# Nanobody mutations against a DUF4351 protein

The target is a DUF4351 domain-containing protein from Nostocaceae.

Target sequence: MTTIILYKFSTLSREEIEAMLGLISEEPRAIREAREQEARSLILRQLNRRVGTIDDELQRQIQALSLEQVEALGEALLDFAAIADLEAWLQT

Starting nanobody and first reference, numbered sequentially along the chain: QVQLVETGGGLVQTGGSLRLSCKASGRTSPFNLMGWFRQAPGKERDFVAKIGAIKGKTTYADSVKGRFTISRDNASNMVYLLMNNLKPEDTAVYYCAAVDFTPGPGREPEDYDYWGQGTQVTVSS

All structures and binding outcomes here come from computational prediction, and none is measured.

## I54N+K55R

Q: In the binder's CDR2, Ile54 rests against target Leu65, Gln69, Trp89 and Leu90, and Lys55 against target Gln91. Both form backbone hydrogen bonds with target Thr92. Is I54N+K55R enhancing, neutral or detrimental for predicted affinity?

A: Strongly detrimental. The variant has no reliable bound pose. Polar asparagine may suit the hydrophobic patch poorly, but the two mutations cannot be judged separately.

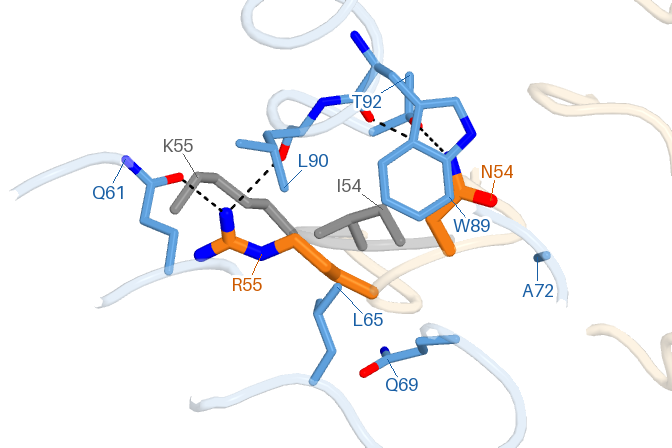
I54N+K55R near target Leu65, Gln69, Trp89 and Leu90, with old side chains gray, new ones orange and target residues blue. Dashes in these pictures mark polar contacts in a single prediction; the discussion ignores those that don't recur across predictions.

## K55R+F101Y

Q: Binder Lys55 meets target Gln91, while Phe101 in CDR3 lies against target Ala72, Glu75 and Ala76. What is the predicted effect of K55R+F101Y on binding?

A: Negative, and heavily so. No dependable complex emerges. The recurring K55R is a suspect, although it is not isolated.

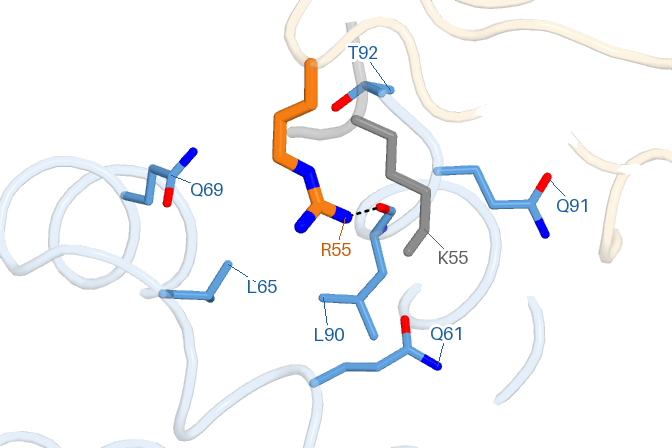
K55R beside target Leu90, Gln91 and Thr92.

## L33Y+K55R

Q: Binder Leu33, in CDR1, has no consistent target contact, whereas Lys55 engages target Gln91 and Thr92. Is L33Y+K55R expected to leave binding intact?

A: No, predicted binding is badly impaired. The nanobody's placement is again uncertain. K55R is the common thread, though a bulky tyrosine could do harm of its own.

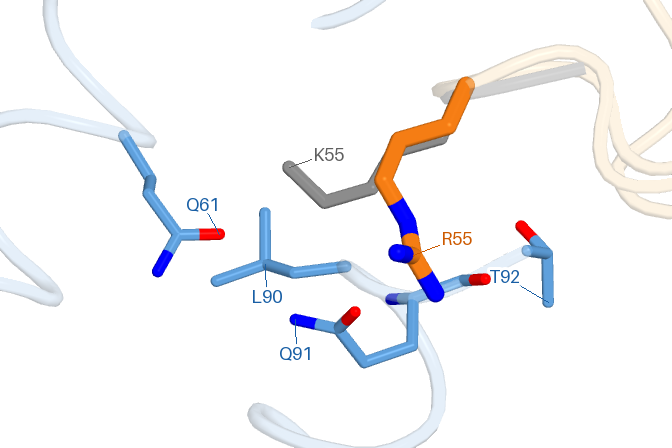
K55R overlaid on the reference pose, near target Gln91 and Thr92.

## K55L

Q: Binder Lys55, lying along target Gln91, now changes alone. How should we classify the effect of K55L on computed affinity?

A: Severely detrimental. With no trustworthy pose, we can only infer that lysine's slender, charged side chain suits this polar end of the target. Branched leucine is a poor substitute, and arginine's broader tip may be too.

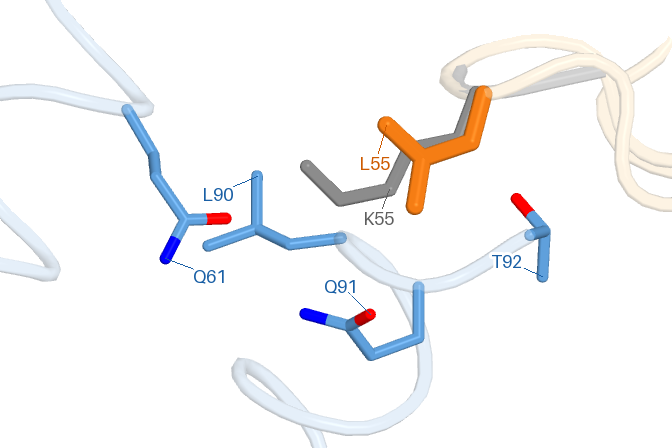
K55L overlaid on the reference pose, near target Leu90, Gln91 and Thr92.

## N32D

Q: Binder Asn32 contacts target Trp89 and hydrogen-bonds to target Thr92. What does N32D do to modelled binding?

A: The effect is sharply negative. No convincing pose remains. Aspartate is about the same size, so its charge or the loss of the amide's hydrogen-bond donor is the likelier cause.

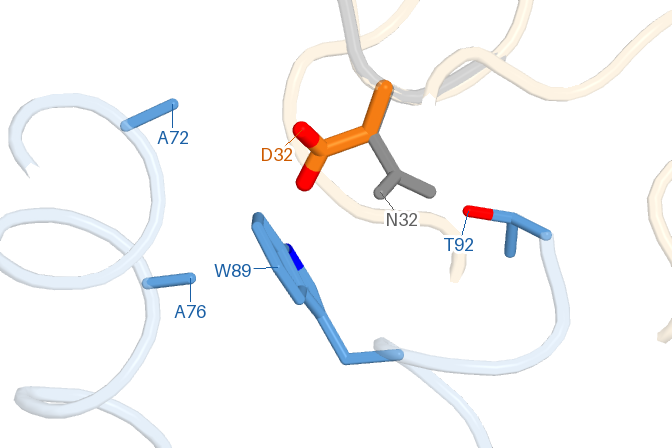
N32D overlaid on the reference pose, near target Trp89 and Thr92.

## N32R

Q: Consider binder Asn32 again, against target Trp89 and Thr92. Does predicted binding survive N32R?

A: No, it suffers greatly. The variant cannot be placed reliably. Both charges fare badly, suggesting that this spot beside an aromatic ring tolerates charge poorly, and arginine may also crowd it.

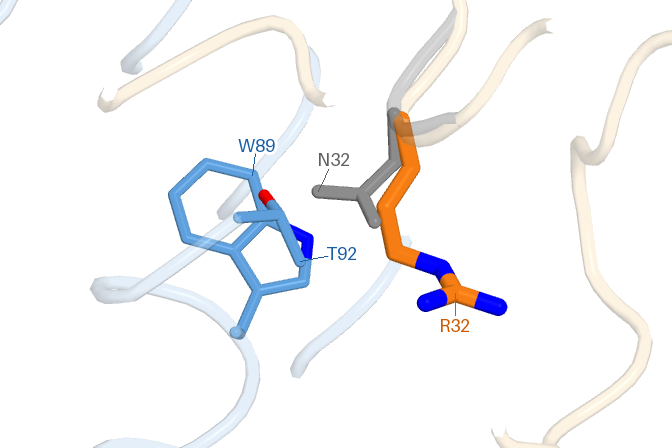
N32R overlaid on the reference pose, beside target Trp89 and Thr92.

## I54V+K57G

Q: Binder Ile54 covers the patch around target Trp89 and Leu90, while Lys57 only grazes target Gln91 and Thr92. Is I54V+K57G predicted to enhance affinity, preserve it or reduce it?

A: Reduce it, by a wide margin. There is no credible pose to inspect. Valine offers less surface and glycine may loosen the loop, but neither can be singled out.

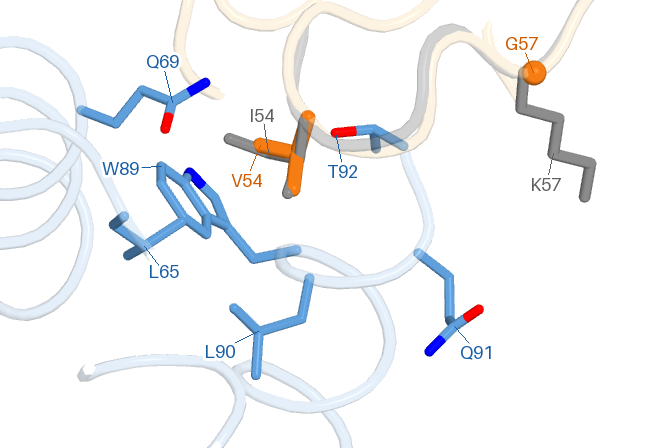
I54V+K57G overlaid on the reference pose, near target Trp89, Leu90, Gln91 and Thr92.

## G52E

Q: Binder Gly52 makes only glancing contact with target Thr92. How is G52E expected to affect binding?

A: Negatively, and the drop is large. No settled pose appears. CDR2 may need glycine's small size or backbone freedom here. The starting design is still the reference.

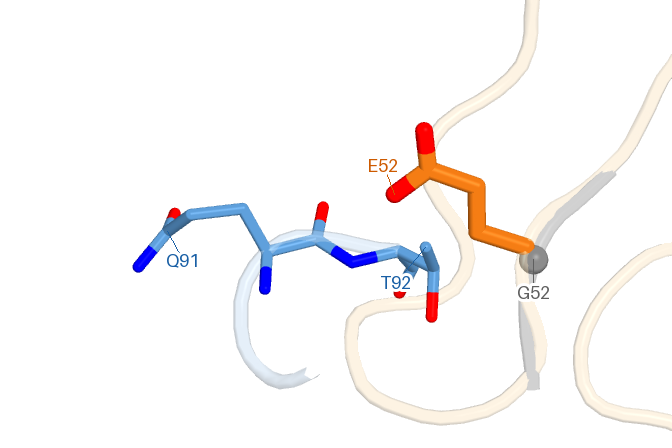
G52E overlaid on the reference pose, near target Gln91 and Thr92.

## L33N

Q: Binder Leu33 has no regular partner on the target. Does L33N leave predicted binding intact?

A: Yes, and it improves it, so this variant becomes the reference. Asn33 merely brushes target Thr92. Binder Pro30 gains contact with target Gln69, and binder Pro103 with target Trp89 and Thr92, while binder Asn32 loses its Trp89 contact and Thr92 hydrogen bond. The benefit seems indirect, perhaps a resettling of the loops.

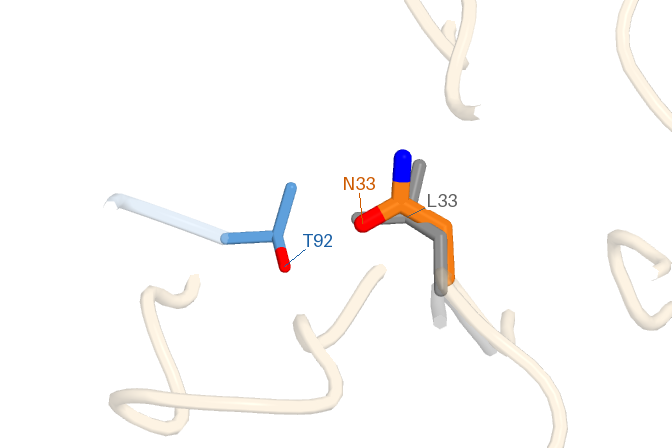
L33N near target Thr92.

## S29R+G52T

Q: Binder Ser29 sits at the fringe of target Glu68 and Glu71, and Gly52 just reaches target Thr92. How would you classify S29R+G52T for predicted affinity?

A: Strongly detrimental. The complex is no longer well defined. Arginine near glutamates looks reasonable, but this variant, like G52E, gives up the glycine. That is a plausible cause, though S29R may contribute.

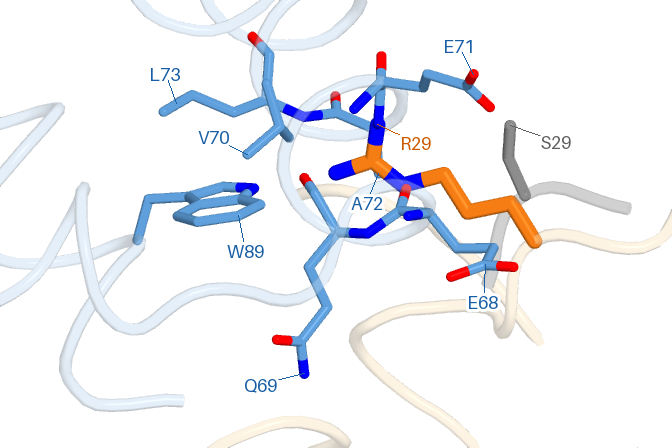
S29R overlaid on the reference pose, near target Glu68, Gln69 and Glu71.

## I54L

Q: Binder Ile54 nestles among target Leu65, Gln69, Trp89 and Leu90. What is the computed effect of I54L on binding?

A: Negative, so the reference stands. Leucine keeps those partners, but binder Pro30, Asn32 and Lys55 lose their packing against target Gln69, Thr92 and Gln91, respectively. Moving the side chain's branch point may displace its neighbours, outweighing gains such as a hydrogen bond from binder Thr102 to target Ala76.

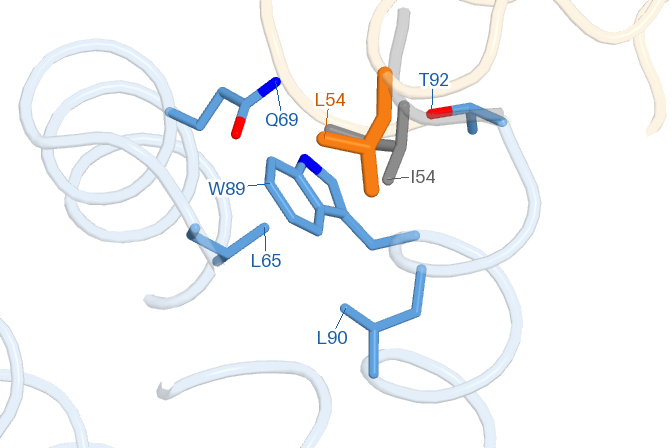
I54L among target Leu65, Gln69, Trp89 and Leu90.

## A53I+I54V

Q: Binder Ala53 hardly reaches target Gln69 and Thr92, while Ile54 occupies the adjacent hydrophobic patch. Does modelled binding hold up under A53I+I54V?

A: Yes, it improves, and both mutations join L33N in the reference. Ile53 presses against target Gln69, Ala72 and Trp89, while Val54 retains Trp89 and Leu90. The pose shifts: binder Arg27 forms a salt bridge with target Glu75, and binder Phe101 leaves Ala72 and Glu75. Added hydrophobic surface at 53 may complement the smaller residue at 54, but the credit belongs to the pair.

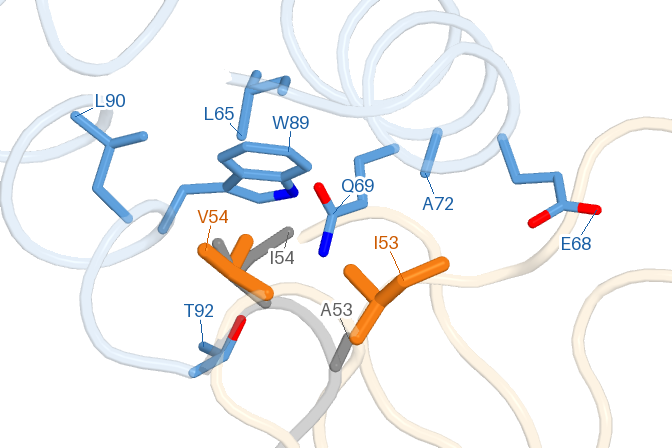
A53I+I54V beside target Gln69, Ala72, Trp89 and Leu90.

## F101Y

Q: Binder Phe101 now lies against target Ala76, Asp79, Phe80 and Asp85. Is F101Y enhancing, neutral or detrimental for predicted affinity?

A: Neutral, and the reference keeps phenylalanine. Tyrosine holds the same contacts, reaches target Trp89 and hydrogen-bonds to Asp85. The cost of stripping water from those polar groups may cancel the gain.

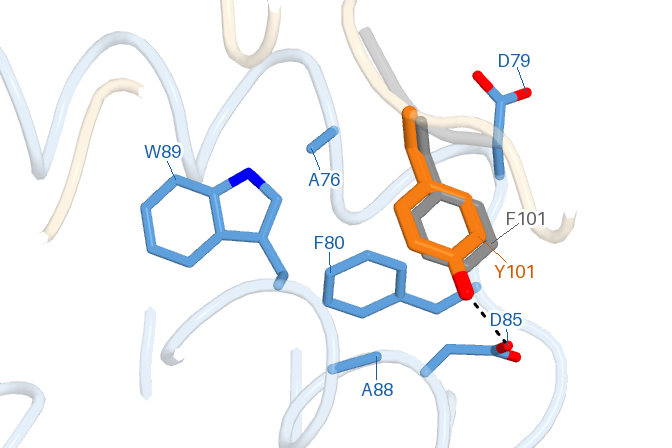
F101Y among target Ala76, Asp79, Phe80, Asp85 and Trp89.

## I53D+F101L

Q: Binder Ile53 contacts target Gln69, Ala72 and Trp89, and Phe101 covers the surface around target Phe80. What is the expected effect of I53D+F101L on binding?

A: Negative, drastically so. No reliable pose is found. A charge at a largely nonpolar contact and the loss of an aromatic ring could each be responsible.

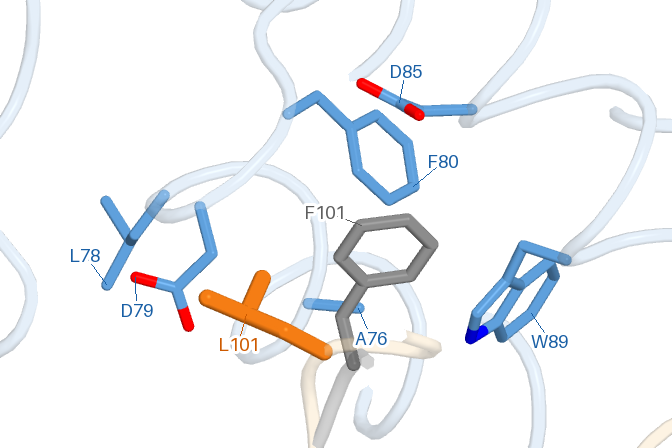
F101L overlaid on the reference pose, near target Ala76, Phe80 and Trp89.

## I53L

Q: Binder Ile53 spans target Gln69, Ala72 and Trp89. Does I53L leave predicted binding intact?

A: Yes, essentially untouched, and Ile53 stays in the reference. Leucine retains Gln69 and Trp89 but not Ala72, and binder Arg27 loses its salt bridge to target Glu75. Hydrophobic cover of Trp89 may matter more than that bridge.

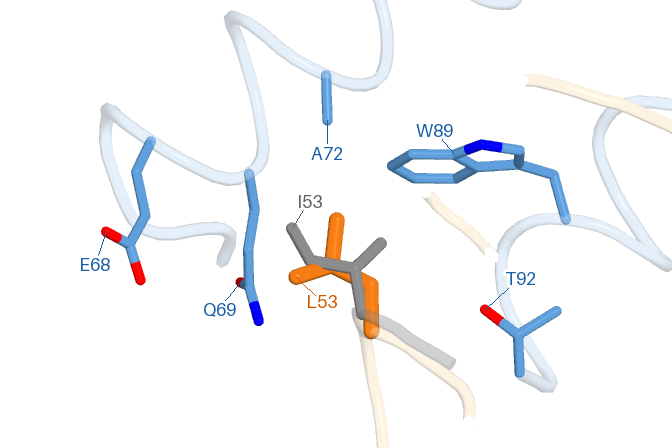
I53L beside target Gln69, Ala72 and Trp89.

## N32G

Q: In the current reference, binder Asn32 again touches target Trp89 and hydrogen-bonds to target Thr92. How should we classify N32G for computed affinity?

A: Enhancing, and it is carried forward. Gly32 only skims those residues. Binder Phe101 gains contact with Trp89, while binder Lys57 loses a backbone hydrogen bond to Thr92. Unlike aspartate or arginine, glycine adds no charge and frees space, which may let the loops settle around Trp89.

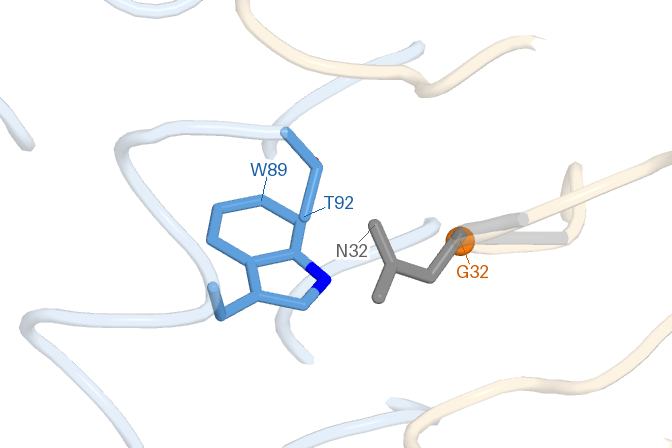
N32G beside target Trp89 and Thr92.

## N33Q+V54I

Q: Binder Asn33 lightly touches target Thr92, and Val54 sits against target Trp89 and Leu90. What is the predicted effect of N33Q+V54I on binding?

A: Neutral, so neither mutation is kept. Gln33 rests against Thr92, Ile54 adds packing with target Leu65 and Gln69, and binder Asp100 gains contacts with target Ala76 and Trp89. The contacts do not explain the lack of improvement.

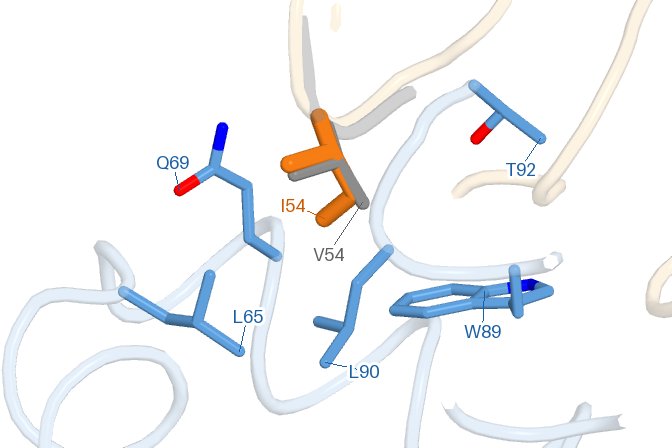
V54I among target Leu65, Gln69, Trp89 and Leu90.

## E108R

Q: Binder Glu108, in CDR3, makes no lasting contact with the target. Is binding expected to withstand E108R?

A: Yes, predicted binding is about the same, and the reference is unchanged. Arginine finds no steady partner either, so the charge reversal is probably too remote to matter.

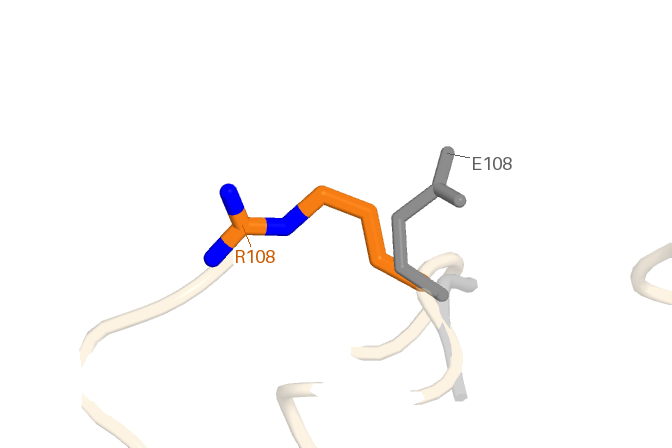
E108R, with no target residue close enough to be drawn.

## L33N+A53I+I54V+N32G

The best design overall carries these four mutations and is predicted to bind far better than the starting nanobody.

Final sequence: QVQLVETGGGLVQTGGSLRLSCKASGRTSPFGNMGWFRQAPGKERDFVAKIGIVKGKTTYADSVKGRFTISRDNASNMVYLLMNNLKPEDTAVYYCAAVDFTPGPGREPEDYDYWGQGTQVTVSS

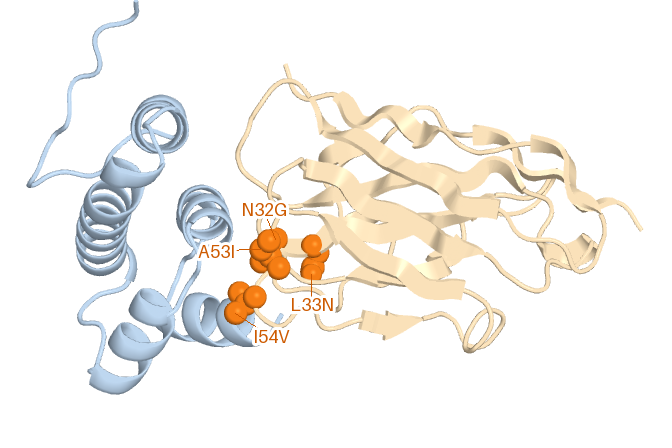
The whole final complex, with the target pale blue, the binder pale orange and side chains that differ from the start as orange spheres.

What does this target want from a binder? The predictions favor hydrophobic cover around target Trp89: isoleucine or leucine at binder position 53, valine or isoleucine at 54, and an aromatic ring at 101 that also reaches target Phe80. Binder residues 54 to 56 hold target Thr92 through backbone hydrogen bonds, with Lys55 engaging target Gln91. Binder Arg27 and Ser29 meet target Glu75, and binder Asp100 pairs with target Arg14, although Arg27 and Asp100 each also sit near a like charge.

Around these contacts, the predictions favor glycine at binder positions 32 and 52 and an amide side chain at 33. They argue against charge at 32, leucine at 54 and replacing Lys55. Paired mutations also suggest, less firmly, keeping polar side chains out of positions 53 and 54.